Engineer: The target is a CENP-V/GFA domain-containing protein from leotiomyceta: MPTNGRCLCGDVKVQITTPISTLSSLVCHCANCKRRSGGVASYAFMVPKEHASITGDNHVNHSDPNTSSGKPMQRSMCSRCGSPVRIIEGHAPDVWCLQYGLFADEVELPRPKLELFRSKACGWVAEVGEDVKETQ

The starting nanobody, numbered sequentially along its chain, is: EVQLVESGGGLVQPGGSLRLSCVGSGRILNGGIVGWYRQAPGQEPEFLARIVFDGMIVYADSVKGRFTISRDLAKSTVYLQMDYLKPEDTAVYYCNAAVFLSDEDAWGQGTQVTVSS

This is the structural model for those sequences.
């Protein structure tokens, strides 16, 4: 059953065509994930690209070449409202990381399966993932 | 210091099999993105296979059906089983581990695979 999501203003729309319960998901506490999301952690579904689609004229992409691996990270957002939408990690270009918040009030957001960089978490933030890693 | 060590390379006849291992210090191979690459002299590096957390696996078309990636989390080890080897598979094989959504990775030093009669 497909799951629909949207940016804050609604101009960027996202669809996942596989059941959300079958997806890999994560919460990440590293500094870059905090900066990209604007939160104290970043929450994302990891979706094979053939199982998701993004539409909307305001969906824009930023290629960040400044990575320690040398493989550019692709980060997208809505240019009208600023909502972060998708990250494509250069090591796995076939996987889209779609921000949990896109699906707020569309579905009951599941507990993330993987929690990364727990050692970087704010001290007042409880563990939430099913599988918790101090780094990865 | 995080390190990856490949092993299992060697000389094998065409049609033969080899199993490569990649052992990581700490738990670097237990999450994120772990992949195998190869490079022959004078050629660009070639992606072969990767495994992403939860076992999402991707193969390059050139090796699909002949190569199998797997992971033993208890041993912090990732394997590449290579079957029906051909002379064009001759290369140095590398494993790579990347932290998902991070800009950091680690590489092994490589293990030589040579396929010839």
């Amino acid at each position: 059953m497909p799951t629909n999501g949207r940016c804050l203003c609604g101009d960027v729309k996202v669809q996942i065509t596989t059941p959300i319960s079958t997806l890999s998901s994560l919460v990440c506490h590293c500094a870059n994930c905090k900066r990209r999301s604007g939160g104290v952690a970043s929450y994302a579904f990891m979706v094979p690209k053939e199982h998701a689609s993004i539409t909307g004229d305001n969906h824009v992409n930023h290629s960040d070449p400044n990575t320690s691996s040398g493989k550019p990270m692709q980060r997208s957002m809505c240019s009208r409202c600023g909502s972060p939408v998708r990250i494509i990690e250069g090591h796995a270009p076939d996987v889209w990381c779609l921000q949990y918040g896109l699906f707020a009030d569309e579905v009951e957001l599941p507990r993330p399966k993987l929690e990364l960089f727990r050692s970087k978490a704010c001290g007042w933030v409880a563990e939430v993932g099913e599988d918790v890693k101090e780094t990865q | 210091e995080v390190q990856l060590v490949e092993s299992g390379g060697g000389l094998v006849q065409p049609g033969g099999s080899l199993r490569l291992s990649c052992v990581g210090s700490g738990r670097i191979l237990n999450g994120g993105i772990v992949g195998w690459y190869r490079q022959a002299p004078g050629q660009e590096p070639e992606f072969l296979a990767r495994i992403v957390f939860d076992g999402m696996i991707v193969y390059a078309d050139s090796v699909k059906g002949r190569f199998t990636i797997s992971r033993d989390l208890a041993k912090s080890t990732v394997y590449l089983q290579m079957d029906y080897l051909k002379p064009e598979d001759t290369a140095v094989y590398y494993c790579n581990a990347a932290v998902f959504l991070s800009d950091e990775d680690a590489w092994g030093q490589g293990t030589q695979v040579t396929v010839s009669s």

Analyst: All structures and binding effects here are computational predictions, with no experimental measurements behind them.

Engineer: What does D105E do in the binder's CDR3?

Analyst: It scores level with the start, which remains the best design so far. D105 rests against the target's H91, while the longer glutamate forms a salt bridge with the target's K71 instead. Exchanging one contact for the other brings no net gain.

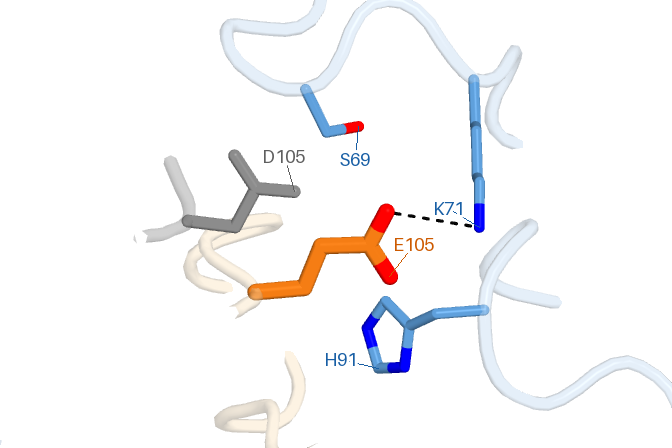
D105E beside target S69, K71 and H91, with the old side chain gray, the new one orange and target residues blue. These views use one predicted model apiece and draw its polar contacts as dashes; the text goes by what most predictions agree on, which may be fewer bonds.

Engineer: And D105N, which removes the charge?

Analyst: Predicted binding is about the same. Asparagine is close to aspartate in shape and keeps the contact with target H91, so the negative charge seems dispensable here.

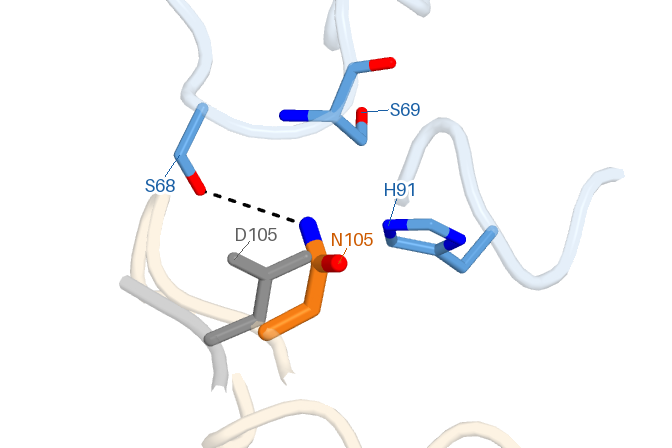
D105N with target S68, S69 and H91.

Engineer: What about N96G, at the base of CDR3?

Analyst: This variant scores on a par with the start. Either residue only grazes target H91, so removing the side chain probably gives up little.

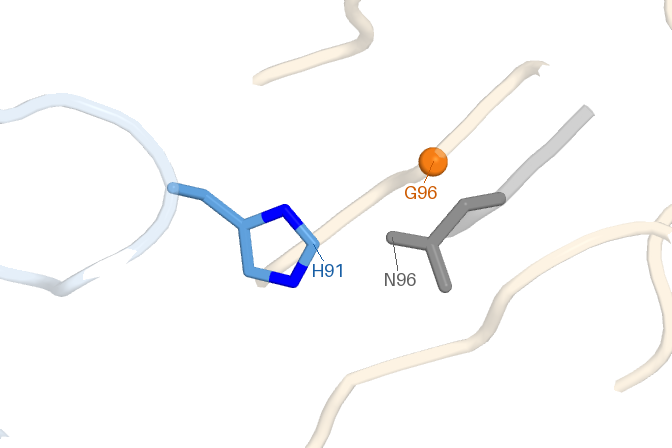
N96G with target H91.

Engineer: How does N30D in CDR1 fare?

Analyst: It makes no real difference to predicted binding. N30 has no lasting contact with the target, and aspartate adds a salt bridge to target K133. Water competes for exposed charges, which may be why the pairing earns nothing.

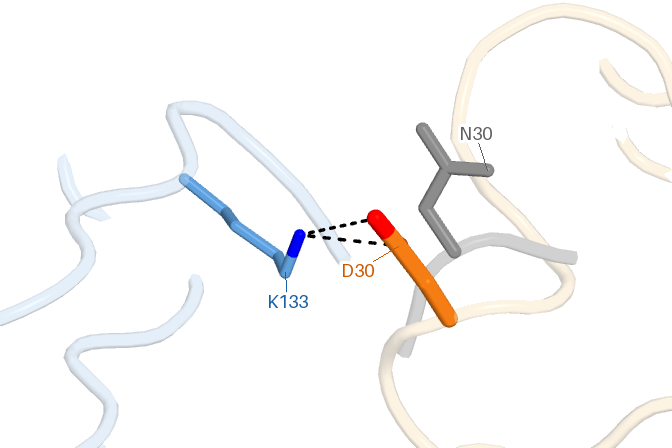
N30D with target K133.

Engineer: What happens with V99I in CDR3?

Analyst: It also scores alongside the start. Valine and isoleucine both lie against target Q136, and the extra carbon finds no new partner.

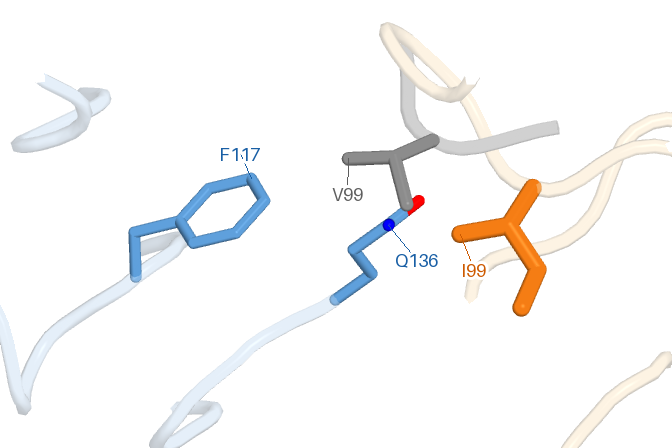
V99I with target F117 and Q136.

Engineer: Suppose V99I and D105E come together?

Analyst: The pair leaves predicted binding essentially unchanged. E105 again trades target H91 for a salt bridge to K71, while I99 now only brushes target Q136. The start is still the best design so far.

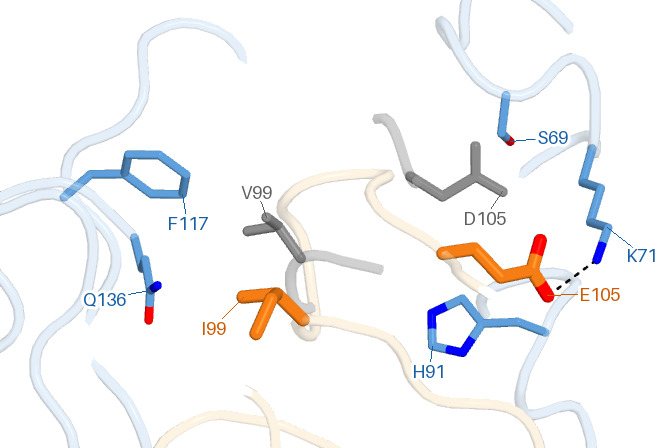
V99I and D105E with target S69, K71, H91, F117 and Q136.

Engineer: What does M56F do in CDR2?

Analyst: It scores about even with the start. Methionine touches target P48, and the ring reaches both P48 and V95. That nonpolar surface suits phenylalanine, but the wider contact is not enough for the change to be kept.

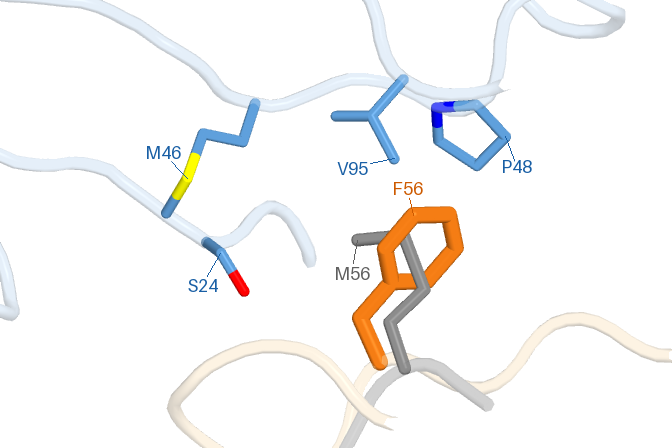
M56F with target S24, M46, P48 and V95.

Engineer: And V52N, in the same loop?

Analyst: Predicted binding holds steady. Neither residue stays in contact with the target in this comparison. The binder's R50 loses its hydrogen bond to the backbone of target H91, while binder F100 and L101 gain contacts, perhaps offsetting the loss.

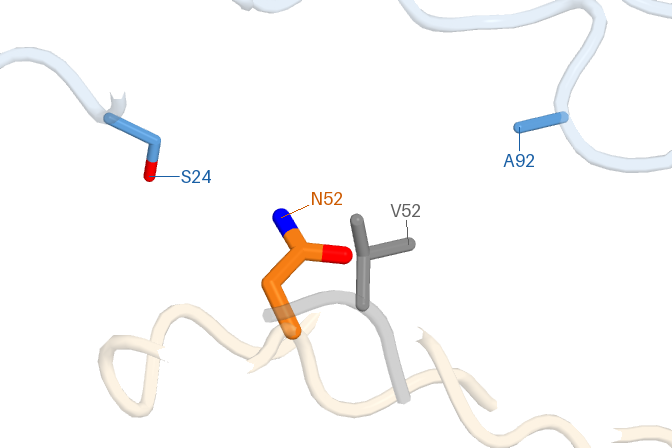
V52N with target S24 and A92.

Engineer: How about F53M, next door?

Analyst: F53M scores above the start and becomes the best design so far. Phenylalanine sits against target M46 and L114, and methionine keeps both while reaching L116. A flexible chain may fit this hydrophobic patch better than a rigid ring. The backbone of binder F100 also gains a hydrogen bond to target Q136.

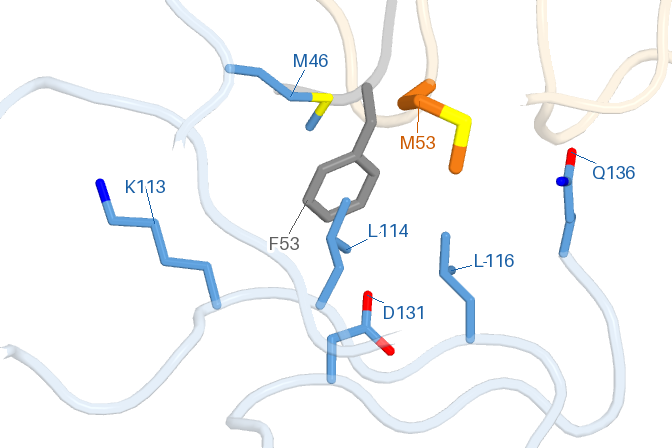
F53M with target M46, K113, L114, L116, D131 and Q136.

Engineer: With M53 in place, what does L101F do in CDR3?

Analyst: It is predicted to boost binding and is carried forward. In the M53 design, leucine touches target C33, and its backbone hydrogen-bonds to target R36 and E89. Phenylalanine gives up the R36 bond but keeps the E89 one, and nestles among target L26, C33, M73, I87, E89 and C97. The larger ring probably fills this mostly nonpolar pocket more completely.

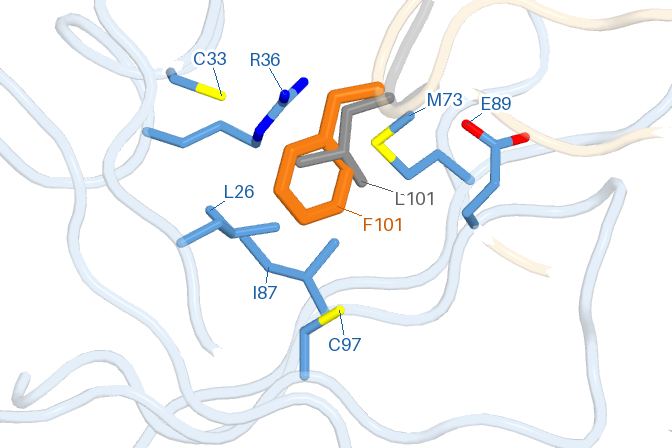
L101F with target L26, C33, R36, M73, I87, E89 and C97.

Engineer: Does V99I behave differently on this background?

Analyst: No, it scores level with the best design so far. Valine already meets target F117 and Q136, and isoleucine meets the same residues, so V99 stays.

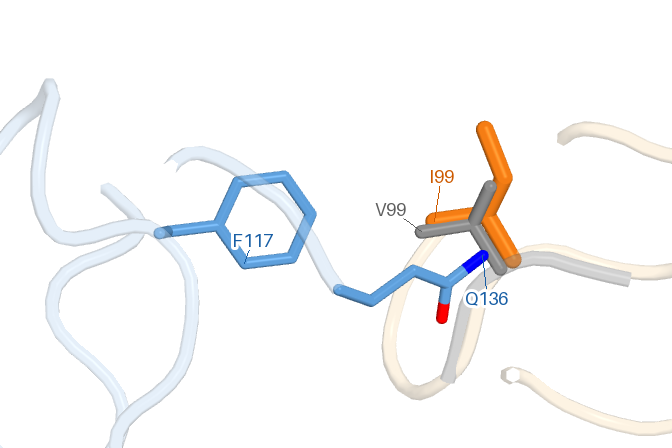
V99I with target F117 and Q136.

Engineer: What about D54L in CDR2?

Analyst: Predicted binding hardly moves, and D54 stays. Aspartate hydrogen-bonds to target S24 and touches L114, whereas leucine keeps only the L114 contact. Either the bond matters little or the nonpolar contact makes up for it.

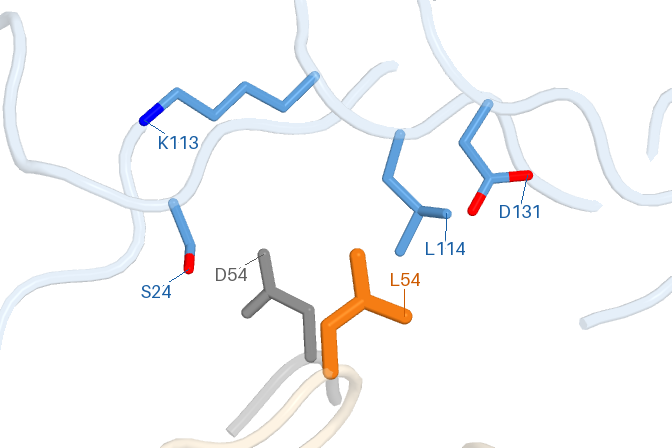
D54L with target S24, K113, L114 and D131.

Engineer: And D105G, back in CDR3?

Analyst: That change is predicted to diminish binding and is dropped. D105 now lies against target S69 and H91 and hydrogen-bonds to H91, and glycine loses all of this. Binder F101 also loses touch with target M73. Since glutamate and asparagine are tolerated earlier, the position seems to need a side chain more than a charge, perhaps partly to steady the loop.

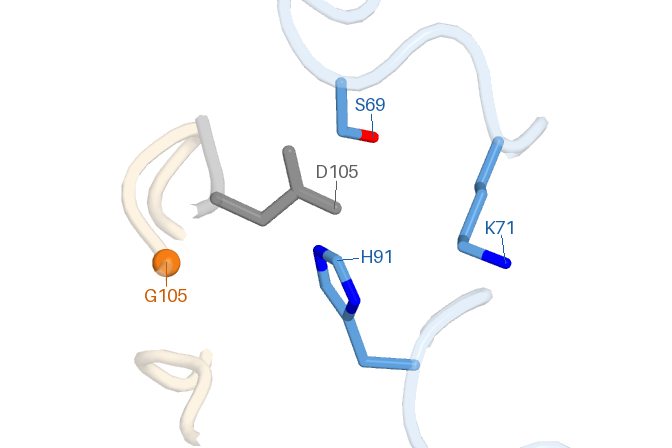
D105G with target S69, K71 and H91.

Engineer: How does D54Y fare?

Analyst: It scores below the best design so far and is set aside. Tyrosine keeps target L114, adds K113 and swaps the hydrogen bond to S24 for one to D131. Leucine loses the S24 bond without penalty, so bulk is the likelier problem. Consistent with crowding, binder M53 loses target L116 and binder V99 loses target F117.

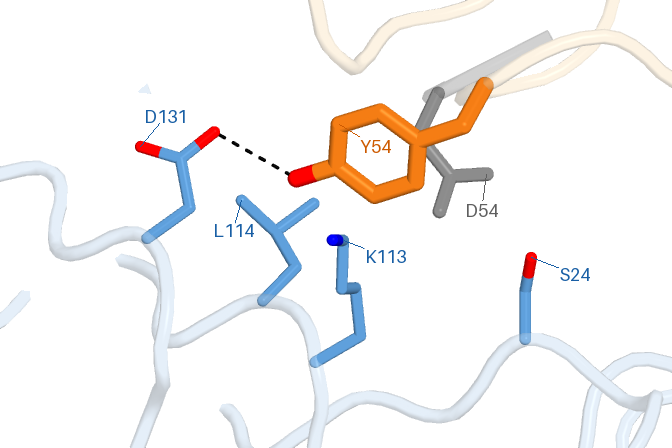
D54Y with target S24, K113, L114 and D131.

Engineer: What happens with G55E and M56F together in CDR2?

Analyst: The pair is predicted to boost binding, and both changes join M53 and F101 in the best design so far. G55 has no stable contact, whereas glutamate hydrogen-bonds to target S24 and forms a salt bridge with K113. F56 retains methionine's contacts with target P48 and V95 and adds S24 and M46. M56F alone is neutral on the starting design, but G55E never appears alone, so the credit cannot be divided.

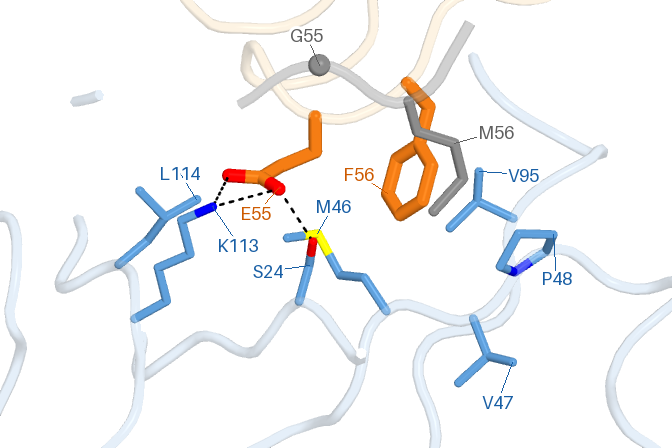
G55E and M56F with target S24, M46, V47, P48, V95, K113 and L114.

Engineer: What does L29M do in CDR1?

Analyst: It scores above the best design so far and is kept. Neither leucine nor methionine makes steady contact with the target. The backbone hydrogen bond to target Q136 passes from binder F100 to binder G31, which may reflect a small loop shift, but the contacts do not explain the gain.

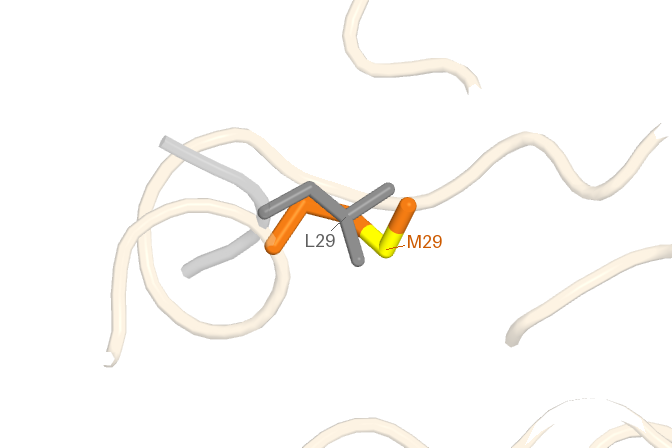
L29M, with no target residue close enough to be drawn.

Engineer: And D103P in CDR3?

Analyst: This variant scores far below the best design so far and is discarded. Aspartate's side chain hydrogen-bonds along the target loop of T67, S68 and S69. Proline still touches T67, and its backbone still bonds with S68 and S69, but it cannot make the side-chain bonds. Their loss probably accounts for the drop, possibly along with proline's constraint on the loop.

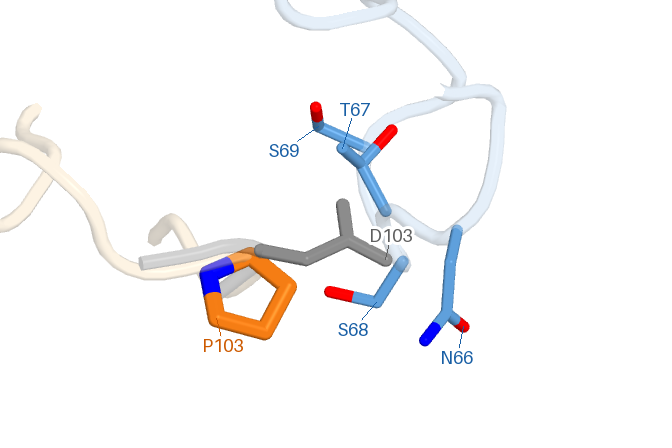
D103P with target N66, T67, S68 and S69.

Engineer: What about F101L together with D105E?

Analyst: Together they are predicted to diminish binding, so neither is kept. Leucine holds on to target C33, M73 and the backbone bond to E89, but loses the ring's contacts with L26, C28, I87 and C97. E105 preserves the hydrogen bond to target H91 and leans against S69, while binder D103 loses bonds to target T67 and S69. The earlier single changes point toward the emptier pocket as the cause, though this variant does not separate the two.

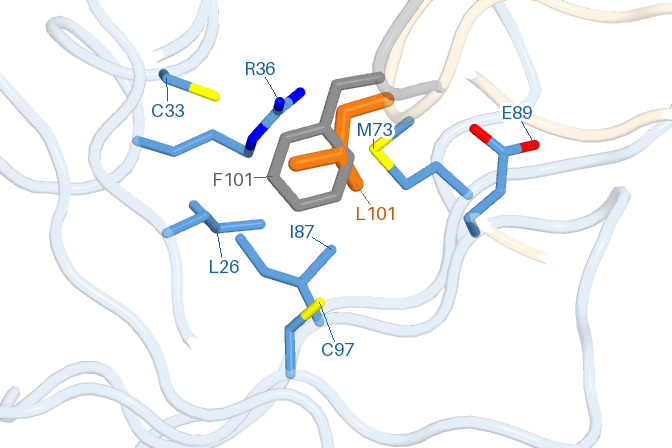
F101L with target L26, C33, R36, M73, I87, E89 and C97.

Engineer: Which design is best overall?

Analyst: The one carrying L29M, F53M, G55E, M56F and L101F. It scores far above the start, with moderate confidence in its predicted interface. Its sequence is: EVQLVESGGGLVQPGGSLRLSCVGSGRIMNGGIVGWYRQAPGQEPEFLARIVMDEFIVYADSVKGRFTISRDLAKSTVYLQMDYLKPEDTAVYYCNAAVFFSDEDAWGQGTQVTVSS

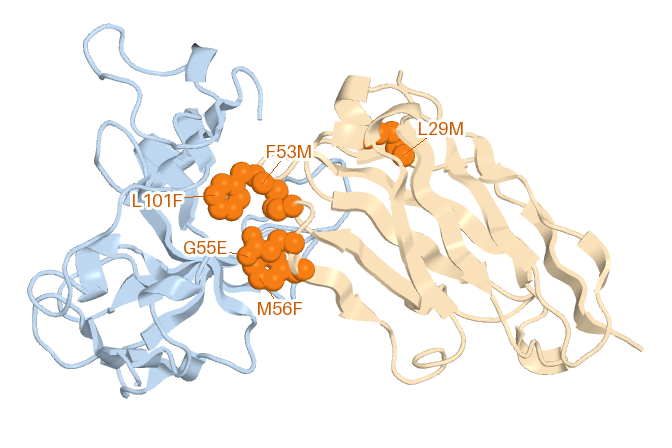
The final complex, with the target pale blue, the binder pale orange and side chains that differ from the start as orange spheres.

Engineer: What does this target want from a binder?

Analyst: In CDR3, the predictions favor an aromatic ring at binder position 101, filling the pocket lined by target L26, C28, C33, M73, I87 and C97. They also favor aspartate at 103 to hydrogen-bond with the target's T67 to S69 loop, and a polar side chain at 105 near target H91.

In CDR2, they favor flexible methionine at 53 against target M46 and L114. The combination of E55 and F56 matches target S24 and K113 with a charged group, and M46, P48 and V95 with a nonpolar ring. Methionine at 29 in CDR1 is favored for unclear reasons. Binder R50, paired with target D94, and binder F100, against target E89 and C97, also carry the modelled interface, though no variant tests them.

The predictions argue most strongly against proline at 103, and also against glycine at 105, bulky tyrosine at 54 and probably a return to leucine at 101. A new salt bridge alone, as at 30 or 105, brings no predicted gain.